# Binding the sheet face of ribosomal protein uS8

How can a pair of helices hold on to an exposed β-sheet? The site on our target, small ribosomal subunit protein uS8, mixes greasy side chains with hydroxyls and charges. Covering the greasy ones sheds water favorably, but burying a polar group without a partner has a cost.

The target sequence is MITDPIANVVCQINNAIRVKQKEATFYSSKVIKSILQIFEDEGYIEGFVHKTSETGISVATVFFKYKDGVSAIRGIKRVSKPGYRVYCKAKNLPIVMNGMGTAIISTNQNVMGEKESRKLNLGGEVLLHIW

The starting 70-residue minibinder is MKVEDKLVYFAHELMSKKASDVKAFKKLFKEFEKKEKEFLKELKKLKSEEEQEKLMIKFLEDFAKSLKKQ

In silico complex, binder last:
């Protein structure tokens, strides 16, 4: 039983990068797919493939990006958790690593990075930071 | 967890070990999806979870062999 699927993905990414794996496969969801799309768009990963089975279970395979043996992902941290949710207003959107990183925000419209959320003047739940 | 879910996961792992990058993975994934359709038809004829698991194992073995030819 997985009570925080996003935290599980964060953990699996951290583990894979620590041992310098080229890829990781894990169970996914609509929210995780959106997060991975932002990671690709922001240049943190080479890409990913996402498949939903006929029973509705999703699987993703992520290909990591390394330059000179160093991961494009320097760090990733779960922020909002089921036992302690973290929200922000549009005017107080977090800035990760002085703008060098990205906060992933779940808004009432969709899941997006904090820069897009700021442009749209949307607040929401802060899912994770990546840098 | 259902056999069709396990198949997707294990097939992803097999393809990820063969593929050098995401573009190569996407090509293998298209081949997997074609074969998956036939697998699902055969899976639906089986009532026993044990028989379904055996079918999955056979499929994965055959799929792994097809990956070695590439």
């Amino acid at each position: 039983m997985i009570t925080d699927p996003i935290a599980n993905v964060v953990c699996q990414i951290n583990n894979a990068i620590r041992v310098k794996q080229k890829e990781a496969t894990f169970y996914s969801s609509k929210v995780i797919k959106s997060i991975l799309q932002i990671f690709e768009d922001e240049g943190y990963i080479e890409g990913f493939v996402h498949k939903t089975s006929e029973t509705g279970i999703s699987v993703a395979t992520v290909f990591f990006k390394y330059k000179d043996g160093v991961s494009a992902i320097r760090g990733i941290k779960r922020v909002s958790k089921p036992g302690y949710r973290v929200y922000c207003k549009a005017k107080n959107l977090p800035i990760v690593m002085n703008g060098m990183g990205t906060a992933i925000i779940s808004t009432n419209q969709n899941v997006m990075g904090e820069k897009e959320s700021r442009k749209l003047n949307l607040g929401g739940e802060v899912l994770l930071h990546i840098w | 967890m259902k056999v069709e879910d396990k198949l997707v996961y294990f097939a992803h792992e097999l393809m990820s070990k063969k593929a050098s990058d995401v573009k190569a993975f996407k090509k293998l994934f298209k081949e997997f999806e074609k074969k998956e359709k036939e697998f699902l038809k055969e899976l639906k004829k089986l009532k026993s979870e044990e028989e379904q698991e055996k079918l999955m194992i056979k499929f994965l073995e055959d799929f792994a062999k097809s990956l070695k030819k590439q």

Every structure and binding outcome here is computed by a predictive model, and none is measured. Each step mutates the parent, meaning the best design so far. Mutations always belong to the binder, and since they come in pairs, their individual effects remain inferences.

## The amino terminus and the connecting loop

Q: What do M1F and D5M do at the binder's amino terminus?

A: The pair is predicted to be damaging. Asp5 hydrogen-bonds to target Ser53 and Thr55, which methionine cannot do, although it keeps Ile57 and reaches Tyr27. Phe1 leaves target Tyr27 and only grazes Thr55. The added grease apparently fails to repay these losses.

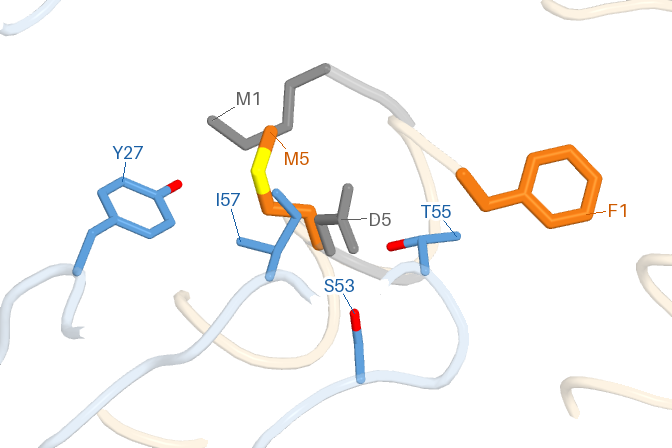
D5M and M1F beside target Tyr27, Ser53, Thr55 and Ile57, with old side chains gray, new ones orange and target residues blue. Here and below, any dashes link polar atoms that lie close in one sampled model; the text counts only contacts that most of the models share.

Q: What if D5E keeps the charge, while E33F adds a ring to helix 2?

A: The variant scores far below the parent. Glu5 still touches target Ile57 but loses the hydrogen bonds, suggesting that length matters as well as charge. Phe33 lies against target Lys51, where Glu33 made a salt bridge.

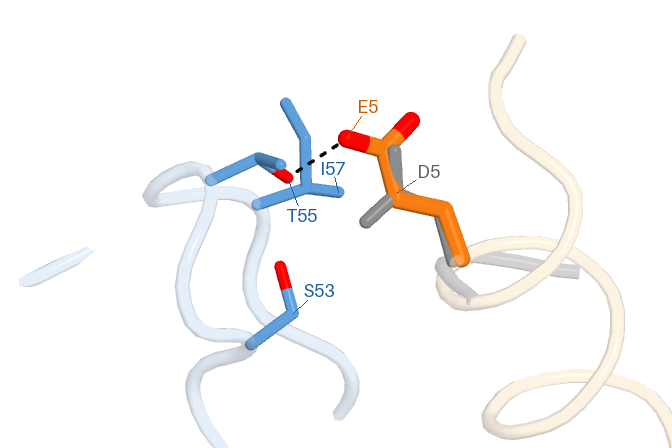
D5E with target Ser53, Thr55 and Ile57.

Q: How do A19D and D21M fare in the loop between the helices?

A: They are predicted to be severely damaging, and the model cannot place the binder reliably. Ala19 only brushes target Lys22 and Phe63, and Asp21 only Phe63. Such faint contacts do not explain the result; the loop's shape may be involved.

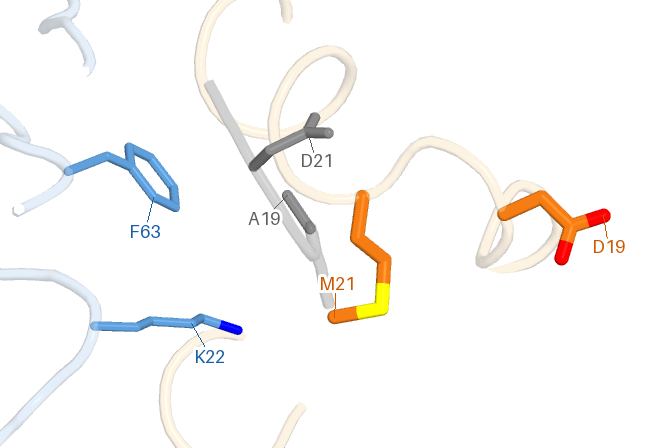
A19D and D21M overlaid on the parent's pose, near target Lys22 and Phe63.

## The middle of the sheet

Q: What follows from H12Y and E13H in helix 1?

A: This pair scores below the parent. His12 touches target Val49, Val59 and Ala60 and hydrogen-bonds to Thr61. Tyr12 spreads further, to Thr25 and Lys51, but gives up that bond, while His13 meets target Thr25 as Glu13 did. Broader contact need not be better contact.

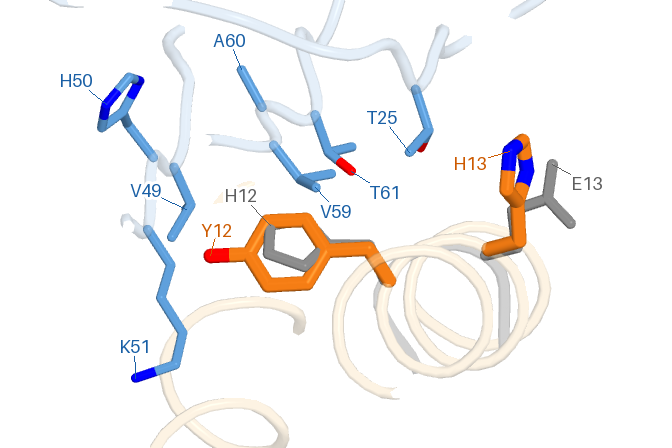
H12Y and E13H over target Thr25, Val49, Lys51, Val59 and Thr61.

Q: Suppose D21M is paired with K26M in helix 2?

A: The result falls far below the parent, with no dependable binding pose. Lys26 rests on target Val49, a contact methionine could plausibly make too. Suspicion therefore falls on replacing Asp21, which this step shares with the earlier loop variant.

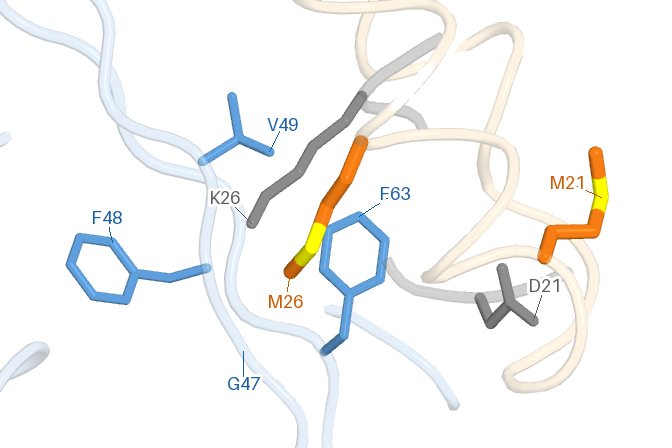
K26M and D21M with target Gly47, Phe48, Val49 and Phe63.

Q: What about F25L and F29Y, on the inward face of helix 2?

A: Together they are predicted to be strongly damaging. Yet Leu25 keeps target Val49, Thr61 and Phe63, and Tyr29 keeps Val49 and Lys51, so the contacts offer no explanation. Perhaps leucine fills the space less well, or the new hydroxyl is costly to bury.

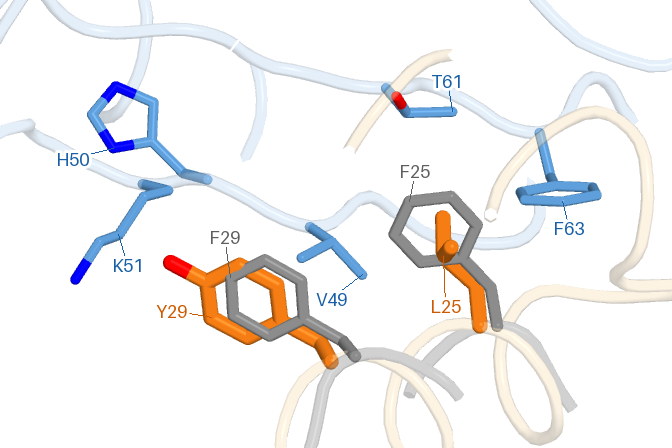
F25L and F29Y against target Val49, Lys51, Thr61 and Phe63.

## The borders of the central patch

Q: What happens with E13L and S16A, late in helix 1?

A: They are predicted to be advantageous, and this variant becomes the parent. Leu13 replaces a carboxylate against target Thr25, whose methyl group may prefer a nonpolar neighbor. Ala16 stays against target Glu23 without serine's hydrogen bond. Both new residues also favor helices, which may contribute.

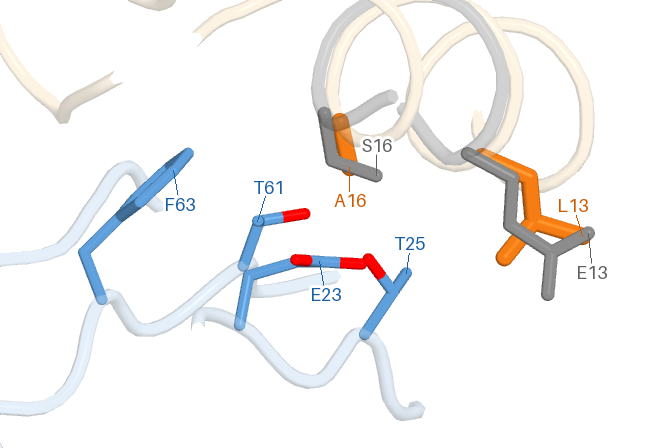
S16A and E13L beside target Glu23, Thr25, Thr61 and Phe63.

Q: Where do D21V in the loop and E36W in helix 2 leave us?

A: The design scores far below its parent, and its placement becomes uncertain. Tryptophan cannot reproduce the salt bridge from Glu36 to target Lys51. Asp21 is also replaced again, so either loss could be responsible.

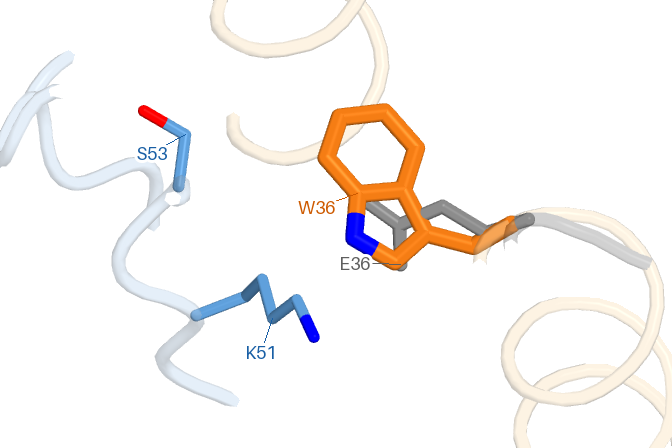
E36W overlaid on the parent's pose, near target Lys51 and Ser53.

Q: And two leucines in helix 2, V22L and E33L?

A: This design scores above the parent and takes its place. Leu22 meets target Gly47, Phe48 and Phe63 as valine did, perhaps more snugly. Leu33 trades its salt bridge for nonpolar contact with target Lys51, whose long stem is hydrocarbon. That bridge thus looks dispensable, at least with Glu36 available.

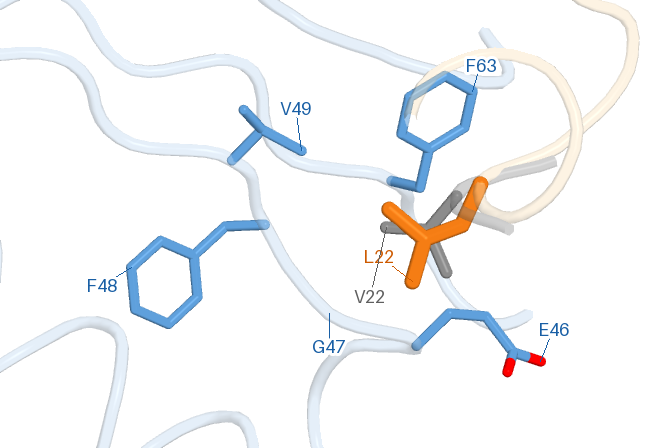
V22L with target Gly47, Phe48, Val49 and Phe63.

Q: What do E4S and K44R do opposite the target's loop?

A: They are predicted to be tolerated, scoring about level with the parent, which stays. Glu4 leans on target Thr55, whereas the shorter Ser4 only skims it and Ser53. Arg44 can form the same salt bridge to target Glu54 as lysine, so little changes chemically.

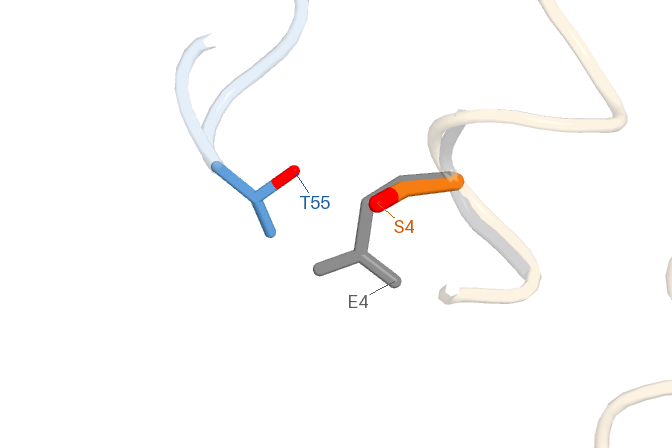
E4S next to target Thr55.

Q: Back in helix 1, what comes of L13Y and A16D?

A: The pair is predicted to be very damaging, leaving no trustworthy pose. Ala16 sits against target Glu23, with its backbone bonded to Lys22, so aspartate would probably bring like charges together. Tyrosine may also be too bulky for Leu13's place on target Thr25.

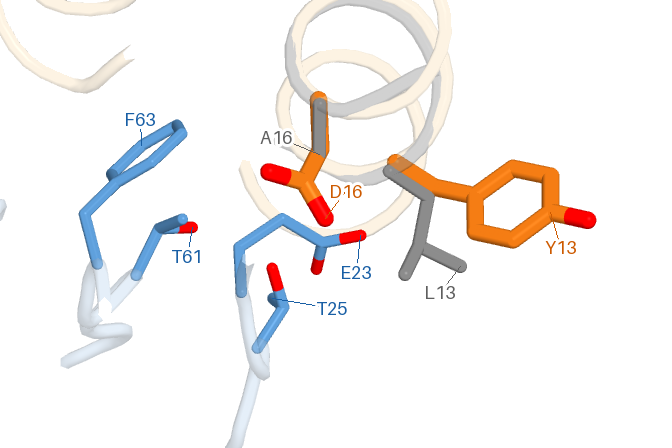
A16D and L13Y overlaid on the parent's pose, near target Glu23 and Thr25.

## The core and its rim

Q: How does helix 1 respond to A11G and H12F?

A: The change is predicted to be advantageous and is carried forward. Phe12 gives up histidine's hydrogen bond to target Thr61 but covers Val49, Lys51, Val59 and Ala60. Position 11 has no lasting target contact before or after, so the ring is the likelier cause. The earlier Tyr12 may have been held back by its hydroxyl or its accompanying mutations and background.

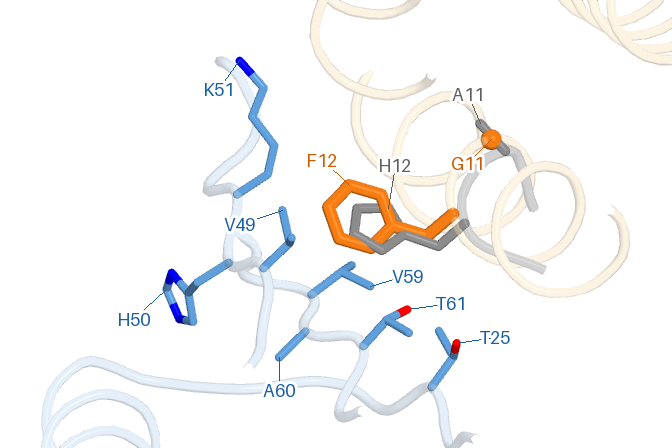
H12F and A11G with target Val49, Lys51, Val59, Ala60 and Thr61.

Q: What about changing charges with S20E in the loop and E36K in helix 2?

A: The variant scores below the parent. Position 20 remains marginal, with Glu20 just brushing target Lys22 and Phe63. Lys36, however, puts a positive charge beside target Lys51 in place of a salt bridge, and repulsion is the natural reading.

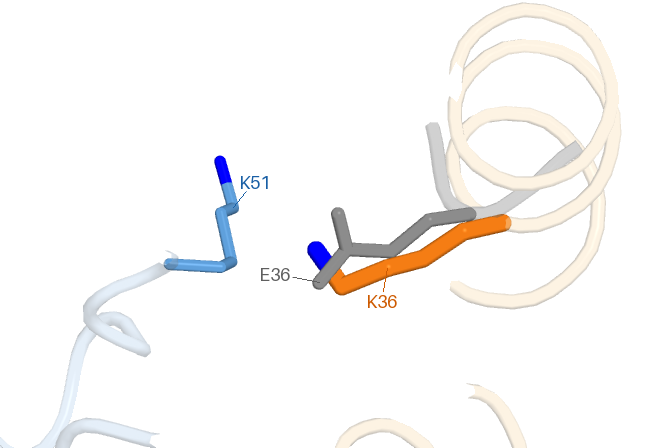
E36K facing target Lys51.

Q: What if Y9N and F25S put a small polar residue on each helix?

A: The predicted damage is large, and the model finds no convincing arrangement. In the parent, binder Tyr9 covers target Tyr27 and Val59, while binder Phe25 covers Val49, Thr61 and Phe63. The replacements probably leave too little nonpolar surface for these patches.

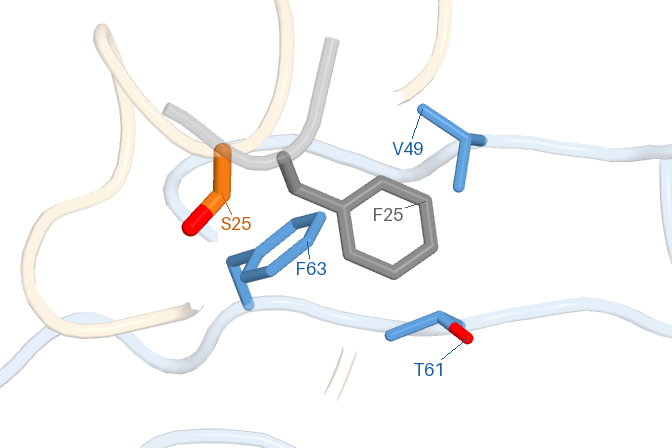
F25S opposite target Val49, Thr61 and Phe63.

Q: How do M1L at the terminus and A19F in the loop compare with the parent?

A: They score below it. Leu1 keeps target Tyr27 and adds Ile57, while Phe19 hardly reaches Phe63. Nearby, binder Ala16 loses its backbone bond to target Lys22, and binder Leu22 loses target Phe48, so the bulky ring may disturb the loop's surroundings.

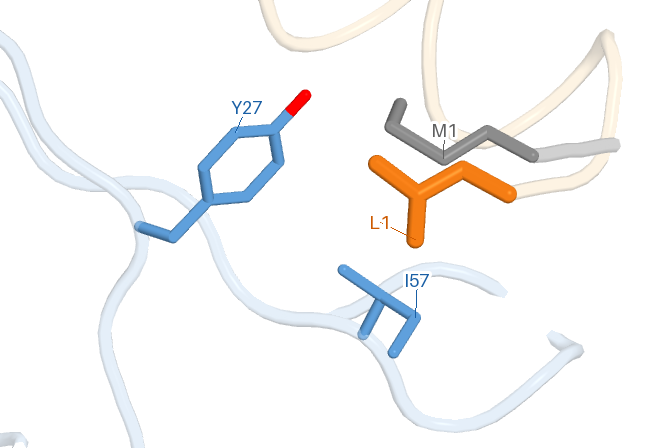
M1L beside target Tyr27 and Ile57.

Q: What does F25S do alongside E4M in helix 1?

A: This combination is predicted to be heavily damaging. Met4 keeps target Glu54 but loses Thr55. Ser25 retains only target Phe63, abandoning Val49 and Thr61, and binder Phe29 also leaves Val49. Since position 4 accepted serine earlier, the missing ring is the stronger suspect.

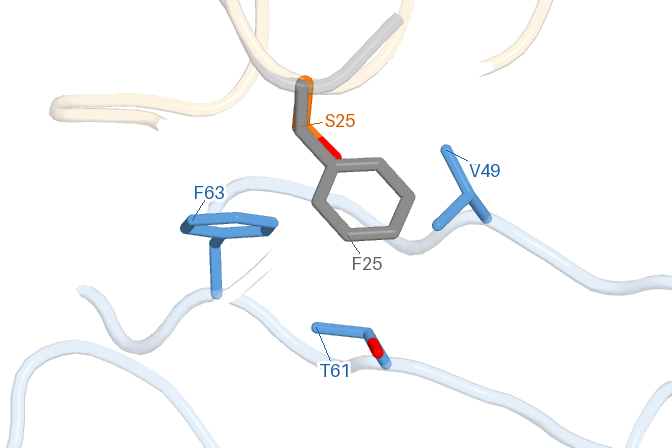
F25S with target Val49, Thr61 and Phe63.

## What this surface asks of a binder

The best design carries A11G, H12F, E13L, S16A, V22L and E33L. It scores far above the start, with a confidently predicted interface.

Its sequence is MKVEDKLVYFGFLLMAKKASDLKAFKKLFKEFLKKEKEFLKELKKLKSEEEQEKLMIKFLEDFAKSLKKQ

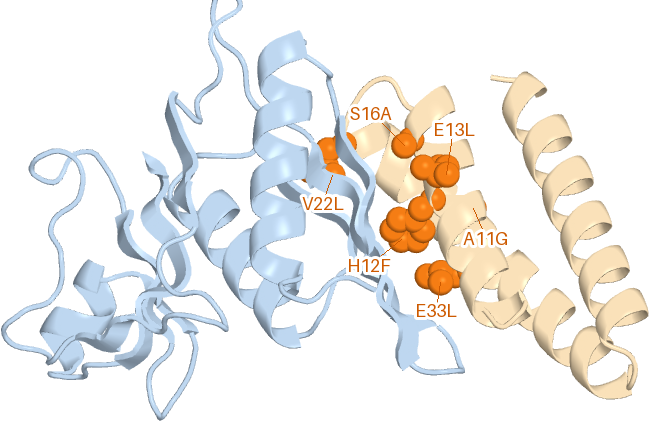
The final complex, with the target pale blue, the binder pale orange and side chains that differ from the start as orange spheres.

The predictions favor an aromatic center: binder Tyr9, Phe12, Phe25 and Phe29, spread over target Tyr27, Val49, Val59, Thr61 and Phe63. Around it they favor leucines, at position 13 on target Thr25, position 22 near Phe48 and Phe63, and position 33 along Lys51, with a small, uncharged Ala16 beside target Glu23.

Certain polar residues appear worth keeping: binder Asp5 for target Ser53 and Thr55, Glu36 for target Lys51, and Asp21, possibly for the loop's shape. Positions 4 and 44 seem more forgiving. Bearing in mind that every mutation had a companion, the predictions argue against shrinking Phe25, altering Ala19 or Asp21, and placing a like charge beside target Glu23 or Lys51.